Student: The target is the bacterial flagellar protein FlgN: MSPEAHEFVRELGCLKIHIQRLEQKLRRNELSGIESEAAEVESTLVKLLRSQRMLPRIEQQQMRRRFVNIRQDALRTLEISRRILDESVKATVELIENIEASCNYDGRRGGHSVIIDRKA

The starting minibinder is: MKEEILKLEAALLRLMAAFIAFMMGSEDVYEELRSKVDKAVASGDPEELIELFEEFAKIAEEYKKRMEEEA

Tutor: All structures and outcomes here are model predictions, untested by experiment.

Student: What happens with binder mutations K to R at position 2 and F to V at position 19?

Tutor: The modelled interface holds steady, so the starting design remains the baseline. Binder R2 still touches target L95. The smaller V19 keeps target L45, A74 and L78 but loses I19, V41 and T77; new contacts elsewhere may compensate.

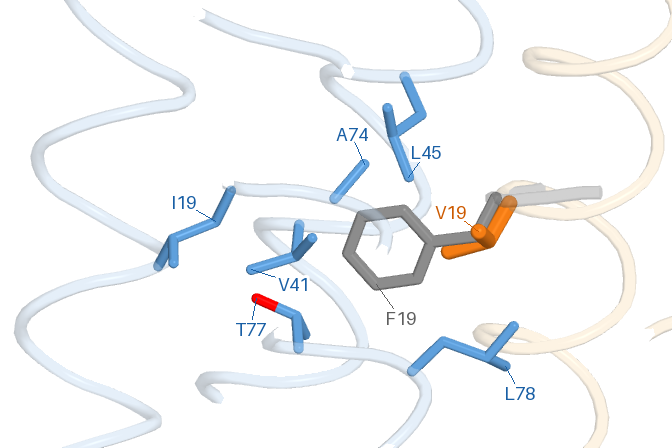
F to V at position 19 near target L45 and L78, with the old side chain gray, the new orange and target residues blue. Throughout, dashed lines are the polar contacts of just the one model drawn; the text counts only contacts that most of the models share.

Student: And M to S at position 1 with L to F at position 15?

Tutor: The modelled interface improves, and this mutant becomes the baseline. The pose shifts, and binder F15 keeps target V41 while trading A38 and E42 for L22, L45, T77 and L78. Its larger ring plausibly fills this mostly nonpolar pocket better. Binder S1 makes no lasting contact, though its effect cannot be separated.

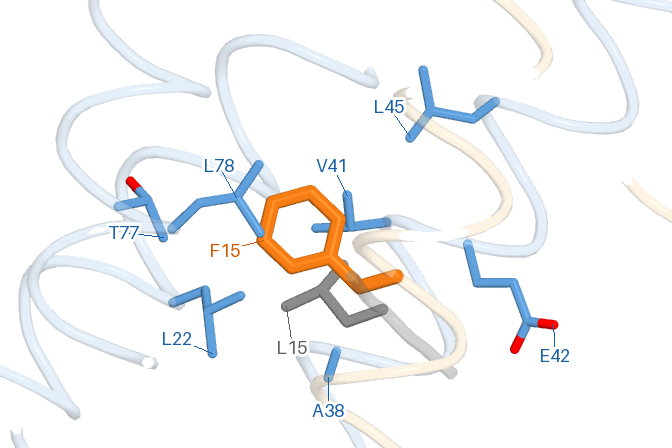
L to F at position 15, among target L22, V41, L45 and L78.

Student: What about K to F at position 2 and A to F at position 18?

Tutor: The modelled interface deteriorates sharply. Binder position 2 moves from target I96 to S88. Binder A18 sits against target E42 and L45, whereas F18 meets L45, L48 and L49. The added bulk may force the accompanying change of pose, which separates binder F15 from target L22.

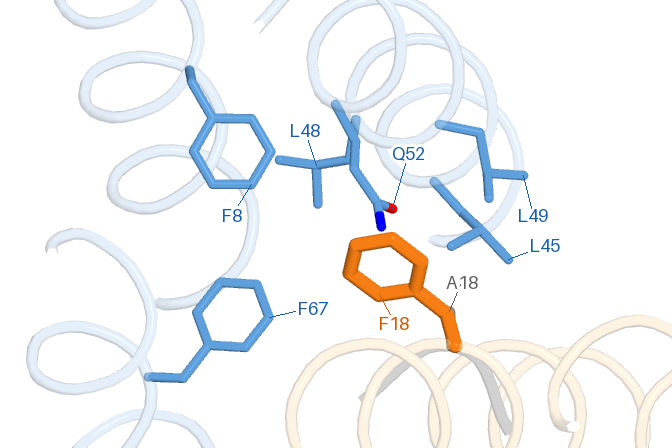
A to F at position 18 near target L45, L48 and L49, with the old binder laid onto the new pose.

Student: L to N at position 8, plus P to Y at position 46?

Tutor: The modelled interface is essentially unchanged, and the baseline stays. Binder N8 still touches target I34 and adds hydrogen bonds to the backbone of L31 and E35. On the binder's third helix, Y46 keeps target V89 and swaps T92 for V93.

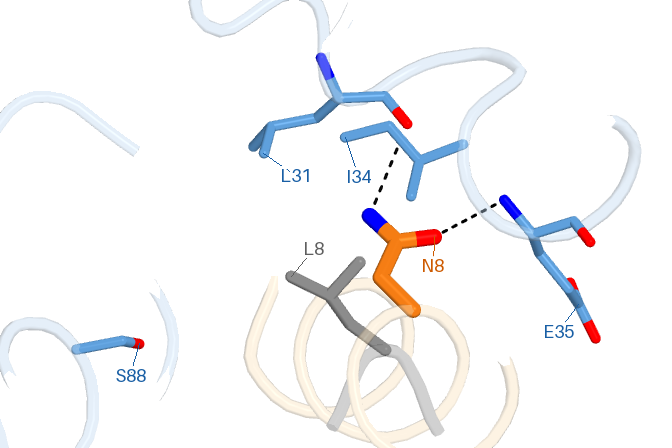
L to N at position 8, beside target L31, I34 and E35.

Student: What if F to V at position 19 returns, with S to N at position 26?

Tutor: This time the modelled interface deteriorates. Binder F19 now lies against target F67, R71, A74, L75 and L78, of which valine retains only A74 and L78. Binder loop position 26 just grazes target L49 either way. The ring may matter more in the current pose than in the starting one.

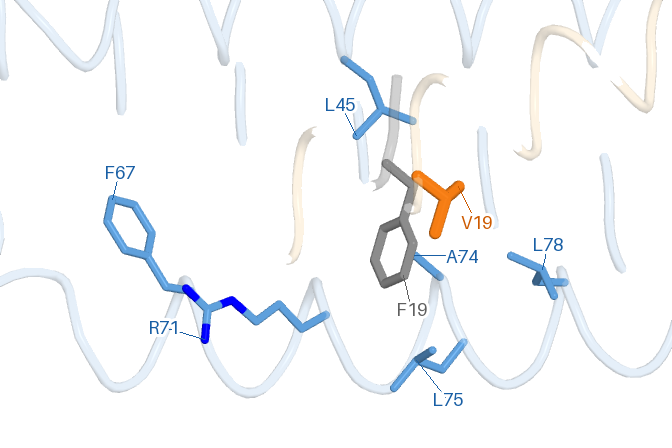
F to V at position 19, facing target F67, R71, A74 and L78.

Student: How about L to I at position 6 and F to Y at position 22?

Tutor: The modelled interface improves, so both mutations join the baseline. Binder position 6 has no stable contact before or after, and Y22 touches the same target residues as phenylalanine: F8, L45, L48, L49, Q52 and F67. Binder F15 picks up target A74, but the contacts do not clearly explain the gain.

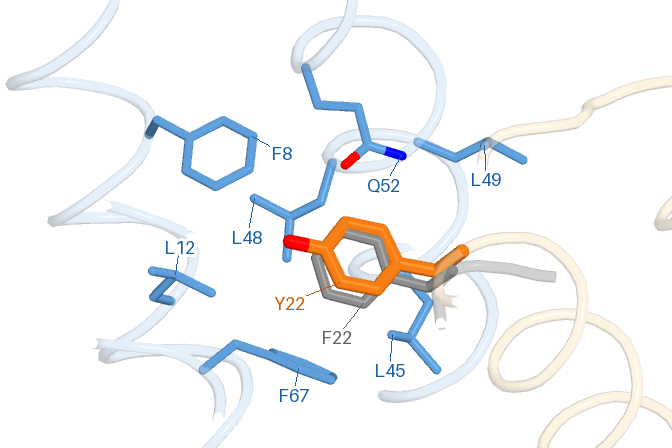
F to Y at position 22, among target F8, L48, Q52 and F67.

Student: A to D at position 18, together with Y to F at position 30?

Tutor: That mutant's modelled interface deteriorates badly. Binder D18 puts a negative charge beside target E42, while F30, on the second helix, loses tyrosine's hydrogen bond to that glutamate. The pose shifts, and both the repulsion and the missing bond could contribute.

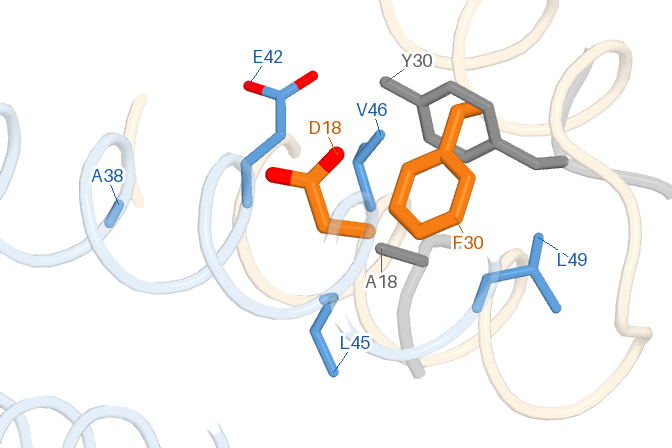
A to D at position 18 and Y to F at position 30, around target E42 and V46.

Student: What do F to Y at position 15 and M to L at position 23 do?

Tutor: They leave the modelled interface about level, and neither is kept. Binder Y15 preserves most of the packing and hydrogen-bonds to target T77 and the A74 backbone, perhaps offsetting the cost of burying a hydroxyl. Binder L23 holds target F67 but loses R71.

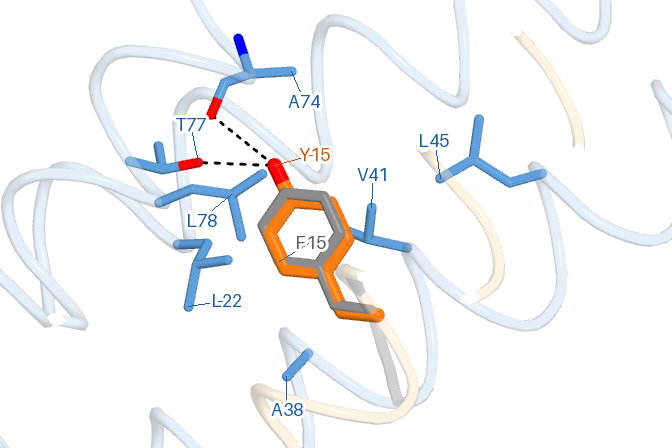
F to Y at position 15, near target A74 and T77.

Student: And F to N at position 15 with F to V at position 53?

Tutor: The modelled interface deteriorates. Binder N15 hydrogen-bonds to the backbone of target A38 but touches only A38 and V41. Binder V53 keeps target L85 and loses R82. One polar bond probably cannot replace the packing of two rings.

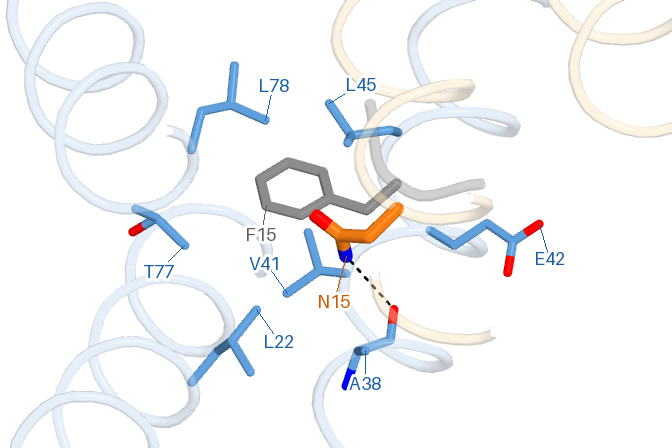
F to N at position 15, near target A38, V41 and L78.

Student: Suppose we take A to K at position 18 and R to K at position 34?

Tutor: The modelled interface deteriorates severely, with no reliable pose to read contacts from. In the baseline, binder A18 touches target E42 and binder R34 forms a salt bridge with it. Lysine at 18 may be too long despite its complementary charge.

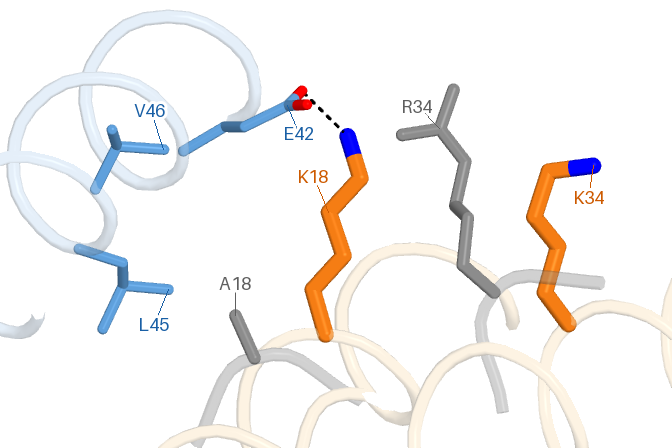
A to K at position 18 and R to K at position 34, by target E42 and L45.

Student: L to Q at position 12, and I to P at position 50?

Tutor: Here the modelled interface deteriorates. Binder Q12 gains a hydrogen bond to the backbone of target L78 but gives up nonpolar L22, I34 and L85. Binder P50 loses target L85, D86 and V89, and proline may also distort the third helix.

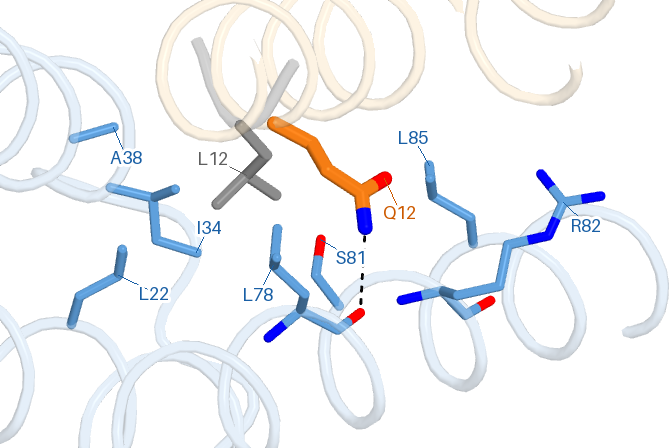
L to Q at position 12, among target L22, I34, L78 and L85.

Student: What follows from Y to F at position 22 and F to G at position 53?

Tutor: The modelled interface deteriorates. Binder F22 keeps its target neighbours except Q52, while G53 loses target R82 and scarcely reaches L85. Glycine removes packing and tends to loosen helices, so this mutant cannot establish the value of tyrosine's hydroxyl.

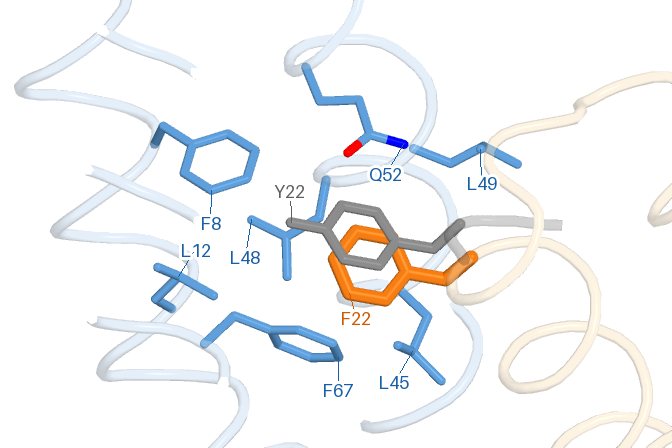
Y to F at position 22, near target L49, Q52 and F67.

Student: And K to Y at position 7 with A to V at position 11?

Tutor: The modelled interface deteriorates steeply. Binder Y7 rests on target E35, which lysine only brushes, and V11 touches target A38 as well as E35. The salt bridge from binder E54 to target R82 disappears. Crowding is possible, but the contacts hardly explain so large a decline.

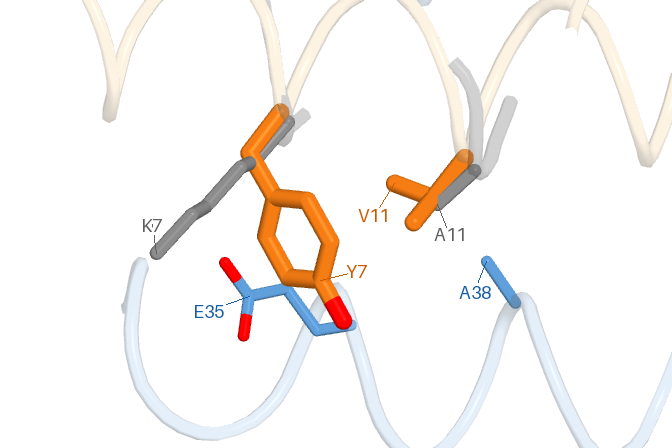
K to Y at position 7 and A to V at position 11, beside target E35 and A38.

Student: How do R to N at position 14 and E to L at position 47 fare?

Tutor: The modelled interface stays much the same, so the baseline stands. Binder N14 touches target E42 without arginine's salt bridge, and L47 meets target V89 and V93 just as glutamate does.

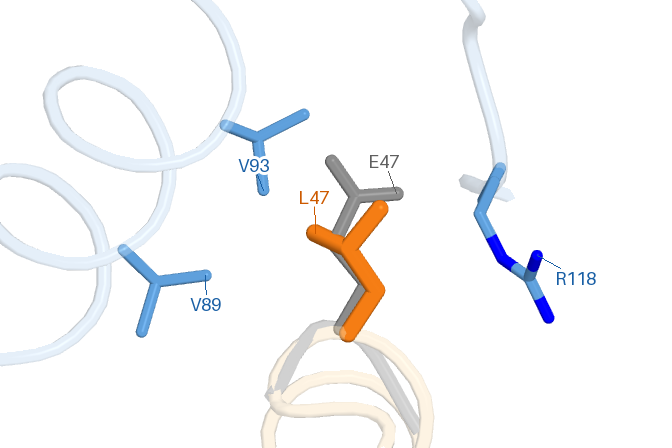
E to L at position 47, near target V89 and V93.

Student: K to E at position 7, plus A to Q at position 18?

Tutor: The modelled interface deteriorates drastically, leaving no trustworthy pose. Binder Q18 may not fit alanine's space against target E42 and L45, and binder E7 could repel target E35.

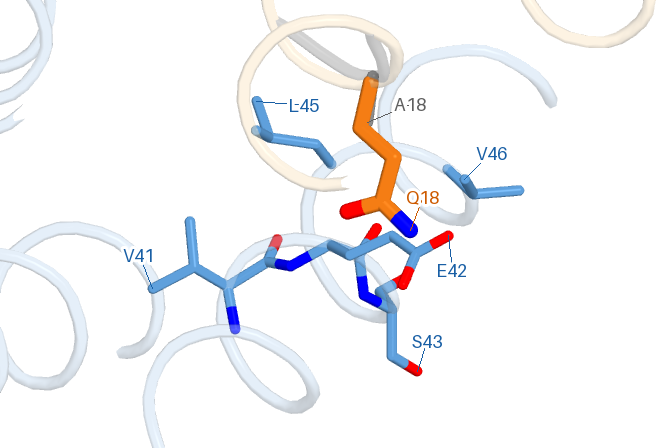
A to Q at position 18 near target E42 and L45, with the mutant laid onto the baseline's pose.

Student: What about F to L at position 15 and Y to P at position 22?

Tutor: The modelled interface deteriorates greatly. The pose moves, with binder L15 retaining only target L22 and V41, and P22 only target F67. Both rings are gone, and proline probably disrupts the first helix too.

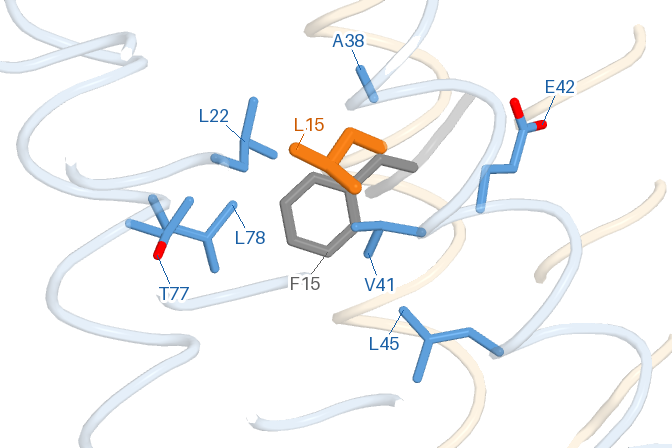
F to L at position 15, among target L22, V41 and L45.

Student: And L to I at position 8 with R to A at position 14?

Tutor: The modelled interface changes little, and neither mutation is adopted. Binder I8 keeps target L31 but loses I34. Binder A14 touches target E42 without a salt bridge, again suggesting that this bridge is dispensable.

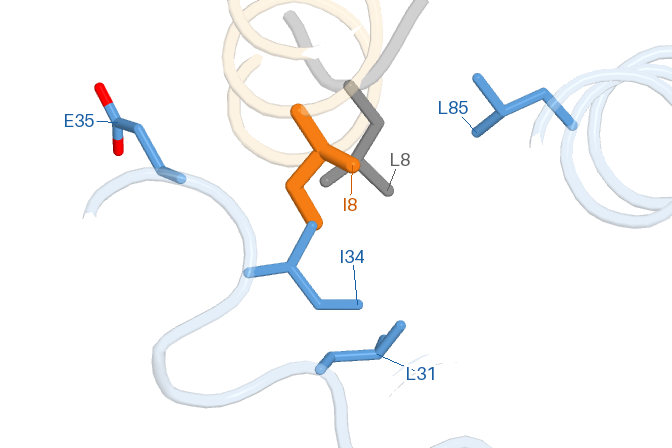
L to I at position 8, beside target L31 and I34.

Student: Which design is best overall?

Tutor: The one combining M to S at position 1, L to I at position 6, L to F at position 15 and F to Y at position 22. Its modelled interface improves greatly on the start and is confidently predicted. Its sequence is: SKEEIIKLEAALLRFMAAFIAYMMGSEDVYEELRSKVDKAVASGDPEELIELFEEFAKIAEEYKKRMEEEA

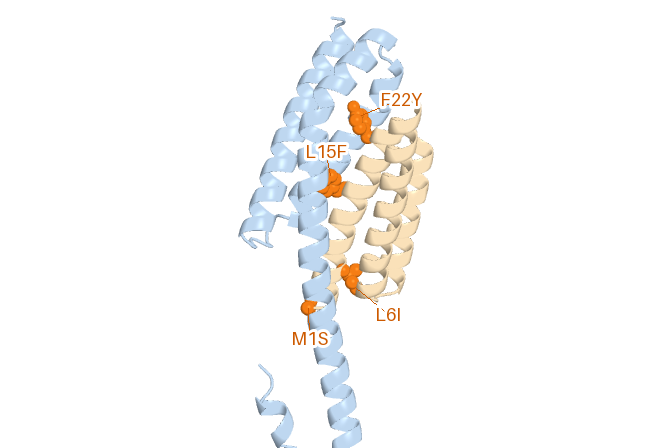
The final complex, with the target pale blue, the binder pale orange and mutated side chains as orange spheres.

Student: So what does FlgN want from a binder?

Tutor: The predictions favor a nonpolar face on the binder's first helix: L12, an aromatic ring at 15 between target L22, V41 and L78, and rings at 19 and 22 near target F67. On the third helix, they favor hydrophobic I50 and F53 against target L85. Binder Y30 and R34 supply polar partners for target E42, while binder positions 8, 14, 46 and 47 tolerate the changes tried.

Paired mutations make individual credit uncertain, but the predictions favor keeping alanine at binder position 18, where every replacement accompanies a large decline, and perhaps at 11. They argue against acidic residues beside target E42, prolines within the contacting helices, and trading broad nonpolar packing for a single hydrogen bond.